# Mutating a nanobody against the ADP-ribose pyrophosphatase YjhB

The target was YjhB, a NUDIX-family ADP-ribose pyrophosphatase from Sediminihabitans luteus.

Target sequence (possibly one domain of the protein): MAGRDATVHRRGRVHEHHAPGWLPAGSRADVVRDPGGDVPSPTCLVRLLLERDGEVFCVPREDGATRLDLPTRVVGALDPQVVADALAREVVGHGARPELLGYVRNVVTTPDAGYPWPAPLAHFTVWAVRGVPAVAGTWVPVHDLRERHWWPLVGTV

Starting nanobody, numbered sequentially: QVQLQESGGGLVQAGGSLRLSCAASGSTLDLVAMGWYRQAPGKQRELVAHSIGGWRTDYADSVKGRFTISRDNAKNTVYLQMNSLKPEDTAVYYCNALLVGFDPSVTEYWGQGTQVTVSS

Predicted complex (target, then binder):
């Protein structure tokens, strides 16, 4: 156990996004820290958190090289653990051991036709991993990612 | 970018069947949903069916029990099996796809449309 991880030792809901503009009316998104906990159901995405000296490894998203985020994969009908293991193997290679850190949980009681995720709950998991990246990407200072919905899992107040 | 190509439209008699296909190509790794909308003359485009991840299939009330959506993930292709067709099913049918974009957003893509005409 590391002393500087005091905020990452806390379990439970570490942040609430009340009535966020990116969800249907009357919704919220919780950020839940649950290191080593059970994988929540349903899980819609897995994201890989690879940290180094206050930076995280990011890759470009389809819509441009300037739009960087954690390596991400859609779970679909697969087992989220299997998807996380595969993503970790791709990013940091053989022997990678991703461990659940937490998730963003959408709470949507009145979905509209445009809402693509499961209701009432949808989970967007973040998995911590160690290693050296085996793919192209960019190390981004953590504070530059404060707008990410998952950021409260790693950010300090 | 993603391109969507519909096929399978045409003319069919009432009570008949038709199968639409839509193949997605390009950057499809983040494909979260595929589905079908339709637009009849003088009407707004309406949802017909969505296949969303492995979690949900939605149908418009007007097609439940008659239409079936399915996916072949290996081909990034969605199908719409349309049975017991009625003249009111006449419309241009559009393929729709949702991809996970930058941080929880989705990006929406549309096909060119394929005409389905159901005669009495």
């Amino acid at each position: 156990m590391a002393g500087r991880d005091a905020t990452v030792h806390r379990r439970g809901r570490v942040h609430e996004h009340h009535a966020p503009g990116w969800l249907p009316a009357g919704s919220r998104a919780d950020v839940v820290r649950d290191p080593g906990g059970d994988v929540p159901s349903p899980t819609c995405l897995v994201r890989l958190l690879l940290e180094r000296d206050g930076e995280v490894f990011c890759v470009p998203r389809e819509d441009g090289a300037t739009r960087l985020d954690l390596p991400t994969r859609v779970v679909g009908a697969l087992d989220p653990q299997v998807v996380a293991d595969a993503l970790a193997r791709e990013v940091v290679g053989h022997g990678a051991r991703p461990e659940l850190l937490g998730y963003v949980r959408n709470v949507v009681t009145t979905p509209d036709a445009g809402y693509p995720w499961p209701a009432p709950l949808a989970h967007f998991t973040v998995w911590a991993v160690r290693g050296v990246p085996a793919v192209a990407g960019t190390w981004v200072p953590v504070h530059d990612l404060r707008e990410r919905h998952w950021w409260p899992l790693v950010g300090t107040v | 970018q993603v391109q969507l190509q519909e096929s399978g439209g045409g003319l069919v008699q009432a009570g008949g069947s038709l199968r639409l296909s839509c193949a997605a190509s390009g950057s499809t790794l983040d494909l979260v949903a595929m589905g079908w909308y339709r637009q009849a003359p003088g009407k707004q485009r309406e949802l017909v069916a969505h296949s969303i991840g492995g979690w949900r299939t939605d149908y418009a009330d007007s097609v439940k029990g008659r239409f079936t959506i399915s996916r072949d993930n290996a081909k990034n292709t969605v199908y719409l099996q349309m049975n017991s067709l009625k003249p009111e099913d006449t419309a241009v049918y559009y393929c729709n796809a949702l991809l996970v974009g930058f941080d929880p957003s989705v990006t929406e893509y549309w096909g060119q449309g394929t005409q389905v005409t159901v005669s009495s």

Every structure and outcome here was predicted by computer, and nothing was measured in a lab.

## F102E

The first candidate replaced F102 in the nanobody's CDR3, which lay against the target's R67 and R148. It was predicted to bind worse than the starting design. Glutamate might seem a natural partner for arginines, but no reliable binding pose emerged, leaving no contacts to explain the loss.

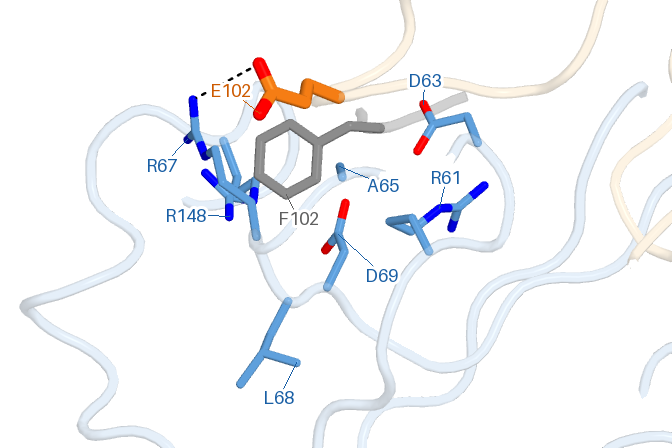
F102E near the target's R61, R67 and R148, with the old side chain in gray, the new one in orange and target residues in blue. These views use one predicted model apiece and draw its polar contacts as dashes; the description keeps to bonds found in a majority of the models.

## D30N

In CDR1, D30 formed a salt bridge with the target's R61. Changing it to asparagine was computed to be favorable, and this candidate became the working design.

N30 gave up the salt bridge, hydrogen-bonded to the backbone of the target's T72 and V74, and rested on R73 and V74. Its own backbone bonded to the target's E62, which the nanobody's L99 now also met. Unlike aspartate, asparagine can donate hydrogen bonds, which probably suited this exposed stretch of strand.

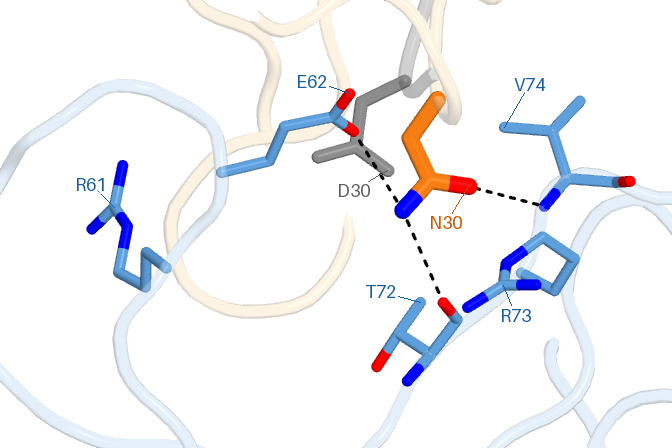
D30N with the target's R61, E62, T72, R73 and V74.

## W55V

W55 in CDR2 lay across the target's C44, W117 and P118. With valine there, the nanobody was predicted to bind worse. V55 met only the target's A77, and the nanobody's L99 lost contact with E62. A small, branched side chain likely could not cover the surface that the broad indole ring had.

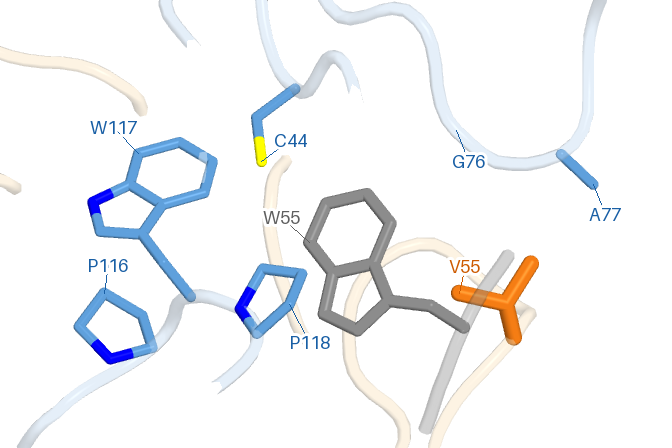
W55V with the target's C44, A77, W117 and P118.

## Y109W

Y109 in CDR3 only grazed the target's D63. Tryptophan in its place was computed to be unfavorable. W109 found no lasting partner, and the nanobody's N30 lost its bonds to the target's T72 and V74, suggesting an indirect effect on how the nanobody sat.

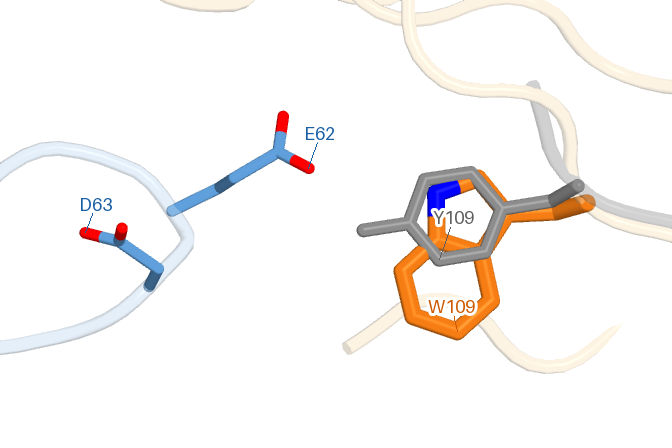
Y109W with the target's E62 and D63.

## L31M and F102L

This candidate changed both L31 in CDR1, which brushed the target's V74, and F102, which rested on R67 and R148. Predicted binding was about the same, and neither mutation was kept. M31 stayed at the edge of V74, while L102 touched the target's R61, R67, D69 and R148. An aromatic ring seemed dispensable at 102, though the paired mutations could have offset each other.

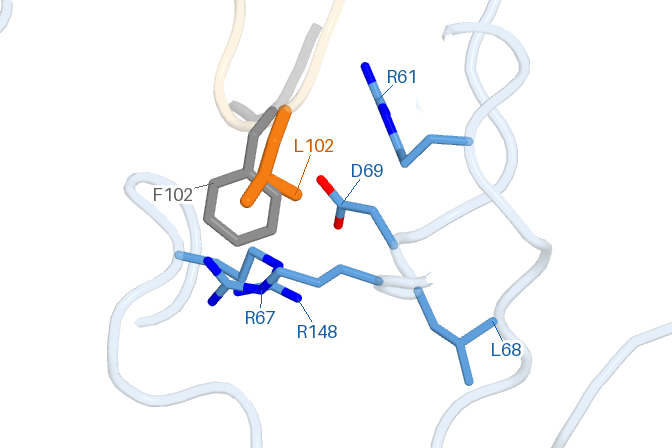
F102L with the target's R61, R67, D69 and R148.

## F102D

Next, aspartate replaced the same phenylalanine beside the target's R67 and R148. The candidate was predicted to bind better and became the working design, now carrying D30N and F102D.

D102 formed salt bridges with the target's R61, R67 and R148. Charge alone cannot be the explanation, since glutamate had been unfavorable. The shorter aspartate may have placed its carboxylate more suitably, although glutamate was tested before D30N was present.

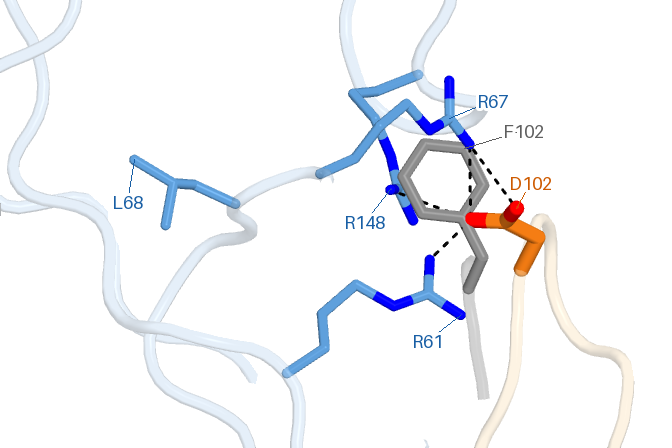
F102D with the target's R61, R67 and R148.

## L98A

L98 in CDR3 made only glancing contact with the target's P116. Trimming it to alanine was computed to be strongly unfavorable, and the complex had no dependable pose. So light a contact does not explain the loss; the leucine may instead have supported the shape of CDR3.

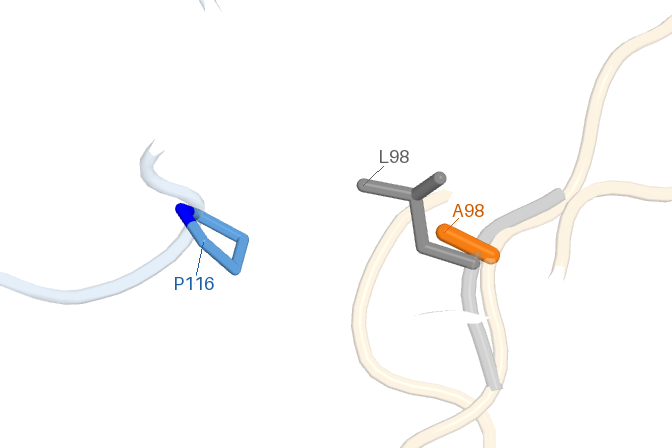
L98A with the target's P116.

## S27N and D103F

S27 in CDR1 lay against the target's E62. D103 in CDR3 sat against the target's W22 and H149, with hydrogen bonds to both. Mutated together, to asparagine and phenylalanine respectively, they gave a candidate predicted to bind far worse.

N27 hydrogen-bonded to E62, but the nanobody's L29, N30 and L99 lost their contacts with that residue. F103 met the target's L45, R47, F124 and H149, giving up W22 and the hydrogen bonds. The bulky ring may have displaced the loop, but either mutation could have been responsible.

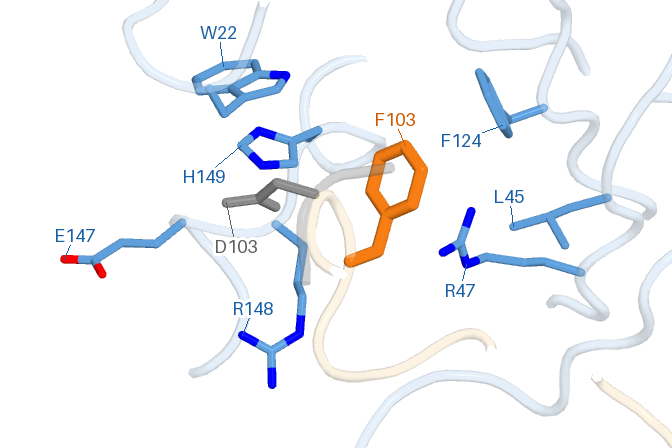
D103F with the target's W22, L45, R47, F124 and H149.

## D103N and P104D

D103 was bonded to the target's W22 and H149. Its neighbor P104 rested on the target's W22, F124 and H149, with a backbone hydrogen bond to W117. The double mutation was computed to be strongly favorable, and both changes joined the working design.

N103 still lay against W22 and H149 and kept the bond to the H149 backbone. D104 retained the W117 bond and the contact with F124, while adding a salt bridge to the target's R47 and a hydrogen bond to H149. Elsewhere, the nanobody's V32 gained contact with P116, and N30 lost its bond to E62. Moving the negative charge one position along plausibly brought it within reach of R47, though neither mutation was tested alone.

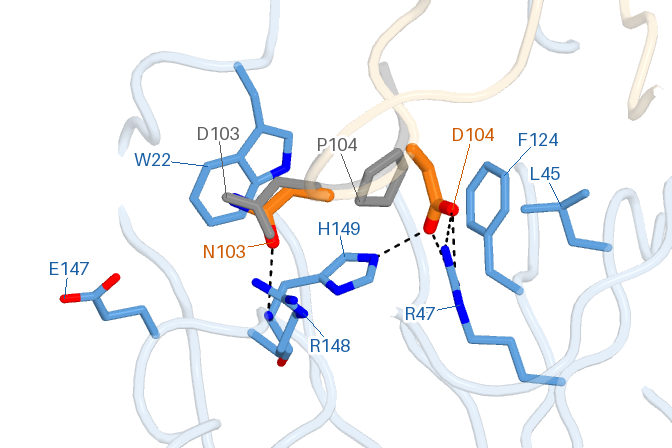
D103N and P104D with the target's W22, R47, F124 and H149.

## R56F

In the working design, R56 of CDR2 just skimmed the target's Y115. The phenylalanine candidate was predicted to bind much worse. F56 made no stable contact, and the nanobody's V32 and W55 both lost their interactions with the target's P116. The arginine may have helped position CDR2, a role its own faint contact would not reveal.

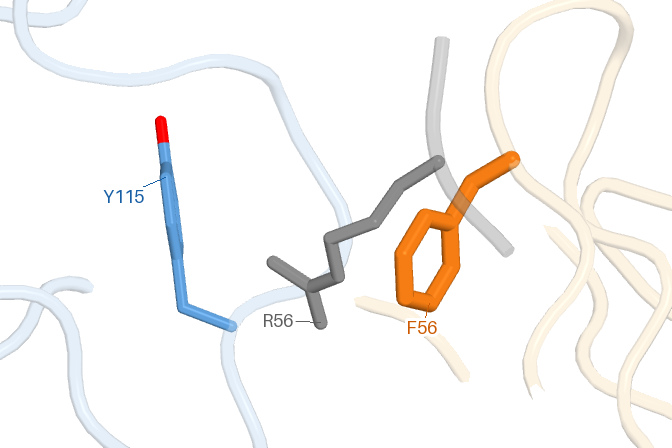
R56F with the target's Y115.

## W55L

By this stage, W55 hydrogen-bonded to the backbone of the target's P116 while covering W117 and P118. Leucine here was computed to be strongly unfavorable. L55 held on to P118 alone. The nanobody's G53 gained a backbone bond with the target's A77, but N30 lost its bonds to T72 and V74. As with valine, hydrophobicity apparently could not substitute for the indole's shape.

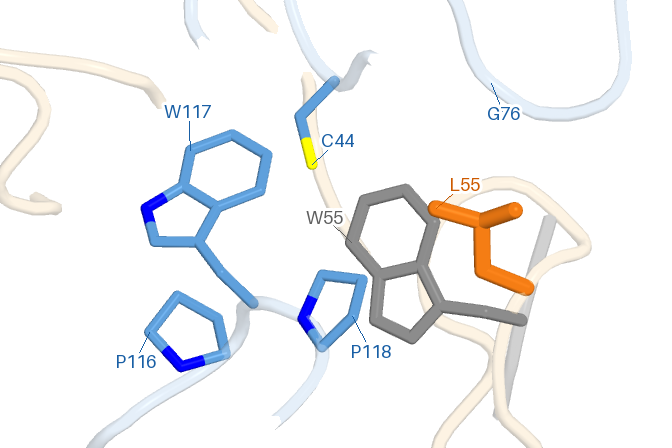
W55L with the target's P116, W117 and P118.

## W55F

Phenylalanine was then tried in place of the tryptophan that spanned the target's P116, W117 and P118. This candidate was predicted to bind worse.

F55 preserved the contacts with W117 and P118 but lacked the ring NH needed to bond to P116. The nanobody's V32 also left P116, while CDR1 gained contacts with the target's E62. A smaller loss than with leucine suggested that both the aromatic face and the hydrogen bond mattered.

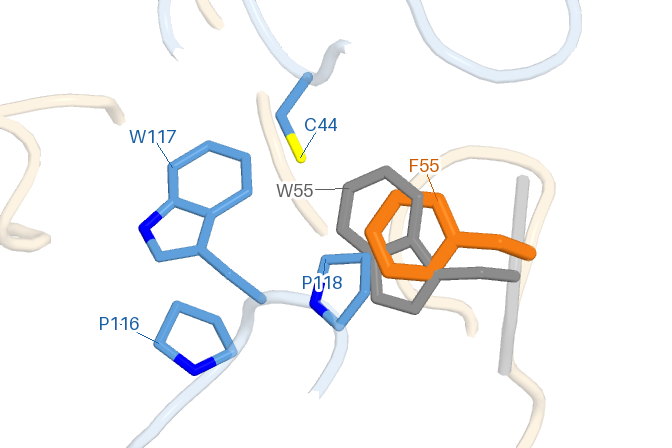
W55F with the target's P116, W117 and P118.

## S27R and L31T

These CDR1 mutations replaced S27, now at the fringe of the target's E62, and L31, at the fringe of V74. The pair was computed to be unfavorable. R27 found no steady partner despite the acidic residues nearby, T31 still only brushed V74, and the nanobody's L29 picked up E62. These contacts did not explain the loss or show which mutation caused it.

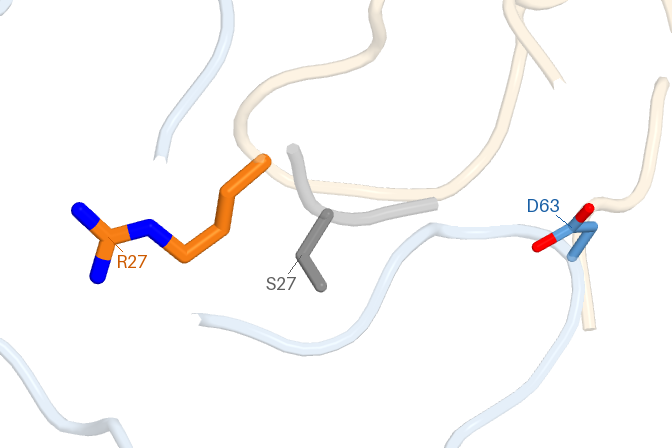
S27R with the target's D63.

## L99K

L99 in CDR3 was in marginal contact with the target's E62. Lysine left predicted binding essentially unchanged and was not carried forward. K99 leaned on E62 without forming a salt bridge, and the backbone of the nanobody's G101 bonded to the target's R61. Opposite charges at a probably water-exposed edge may have had little to offer.

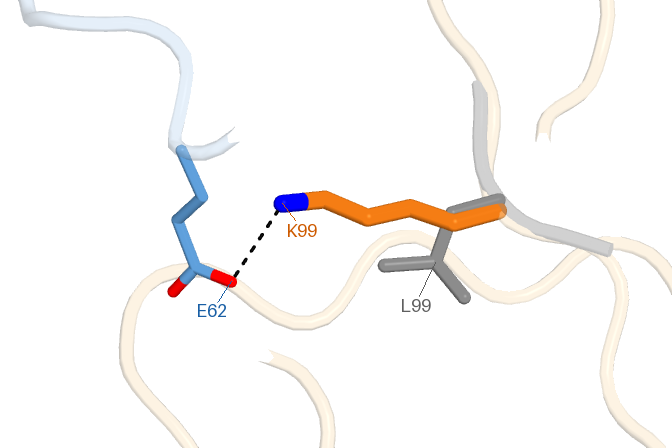
L99K with the target's E62.

## R56Y and L98Y

Tyrosines replaced R56 and L98, which lightly touched the target's Y115 and P116, respectively. The result was predicted to bind far worse, with no trustworthy pose. The two effects could not be separated, but the outcome matched the earlier sensitivity of each position and fit a role in supporting the loops.

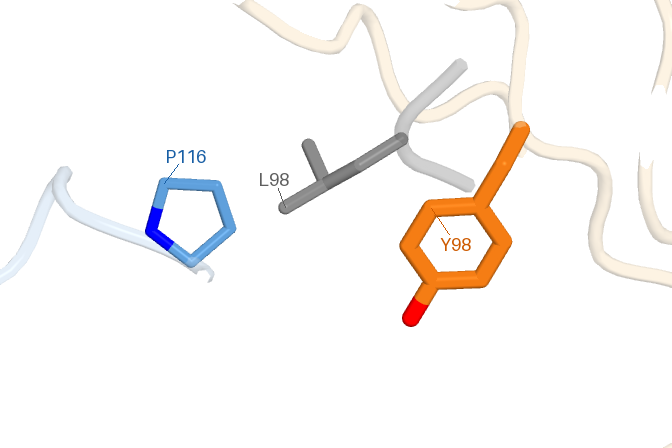
L98Y with the target's P116.

## G101Q

G101 in CDR3 sat just within reach of the target's R61. Glutamine was computed to be roughly neutral, so the working design kept its glycine. Q101 only grazed the target's R61 and D63, and the nanobody's L29 gained contact with E62. There seemed to be room for a side chain here, but little for this one to grip.

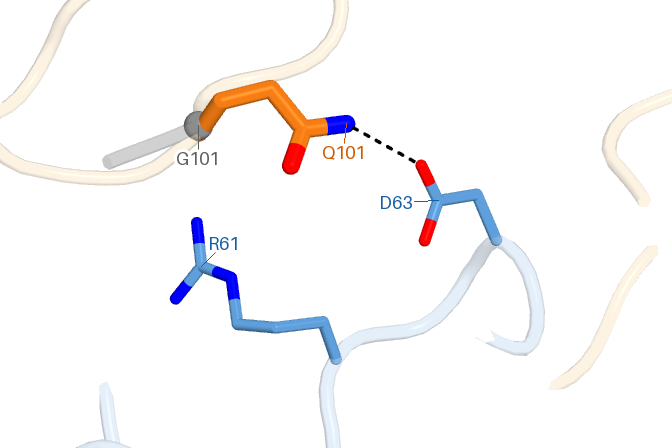
G101Q with the target's R61 and D63.

## N30D

This candidate restored the starting aspartate in place of N30, which rested on the target's V74 and bonded to the backbone of T72 and V74. The reversal was computed to be unfavorable.

D30 made only faint contact with the target's E62, T72 and V74, and its original salt bridge to R61 did not return. The nanobody's V32 and W55 also lost their interactions with P116. Testing the swap in both directions strengthened the inference that this site favored a neutral hydrogen-bond donor.

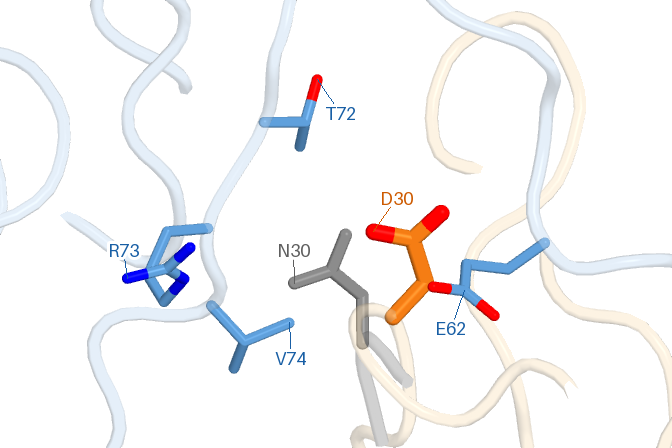
N30D with the target's E62, T72, R73 and V74.

## Y109K

Y109 had no persistent target contact in the working design. With lysine there, the nanobody was predicted to bind worse. K109 likewise found no partner, and although the nanobody's S27 gained contact with E62, N30 lost its hold on the target's T72 and V74. Tryptophan had broken the same bonds, so the tyrosine may have helped seat CDR1 indirectly.

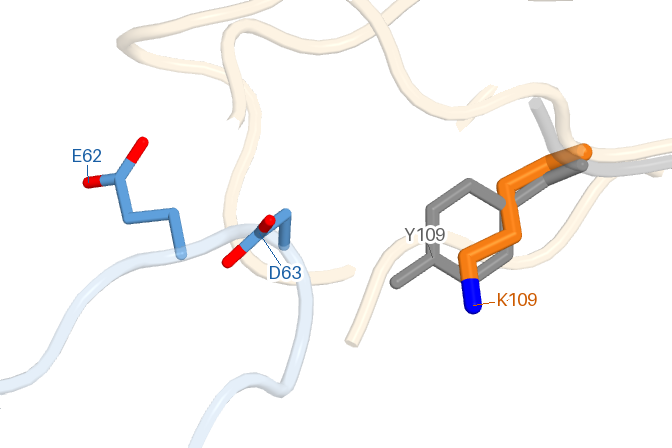
Y109K with the target's E62 and D63.

## The final design and what the target favors

The best design carried D30N, F102D, D103N and P104D. It was predicted to bind far better than the start, with a confidently modelled interface.

Final sequence: QVQLQESGGGLVQAGGSLRLSCAASGSTLNLVAMGWYRQAPGKQRELVAHSIGGWRTDYADSVKGRFTISRDNAKNTVYLQMNSLKPEDTAVYYCNALLVGDNDSVTEYWGQGTQVTVSS

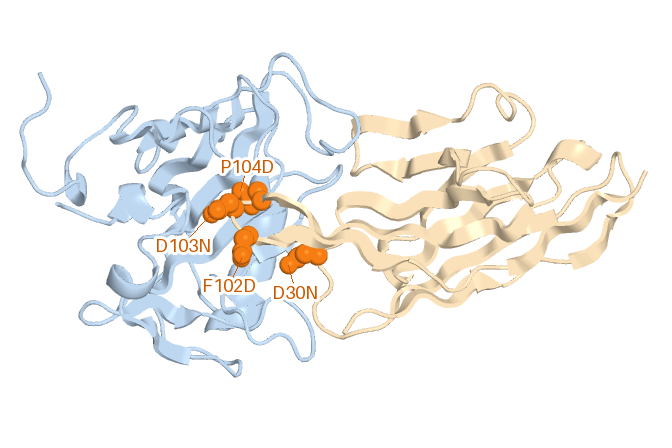
The final complex, with the target in pale blue, the nanobody in pale orange and side chains that differ from the start as orange spheres.

The predictions favored short, polar side chains at the tip of CDR3. The nanobody's D102 paired with the target's R61 and R67, while N103 and D104, supported only as a pair, engaged W22, R47, F124 and H149. In CDR1, position 30 favored an amide able to bond to the backbone of the target's T72 and V74.

The target's P116–P118 loop favored tryptophan at nanobody position 55, probably for both its broad ring and its NH. The nanobody's V32, I52 and V106 added hydrophobic contact with P116, and V100 with L45, although these positions were never varied.

The predictions argued against shrinking W55, returning an acid to position 30 or using glutamate at 102. They also favored keeping the nanobody's R56, L98 and Y109, which touched the target little or not at all yet proved costly to replace. Positions 99 and 101 tolerated the polar side chains tried, but with no predicted gain.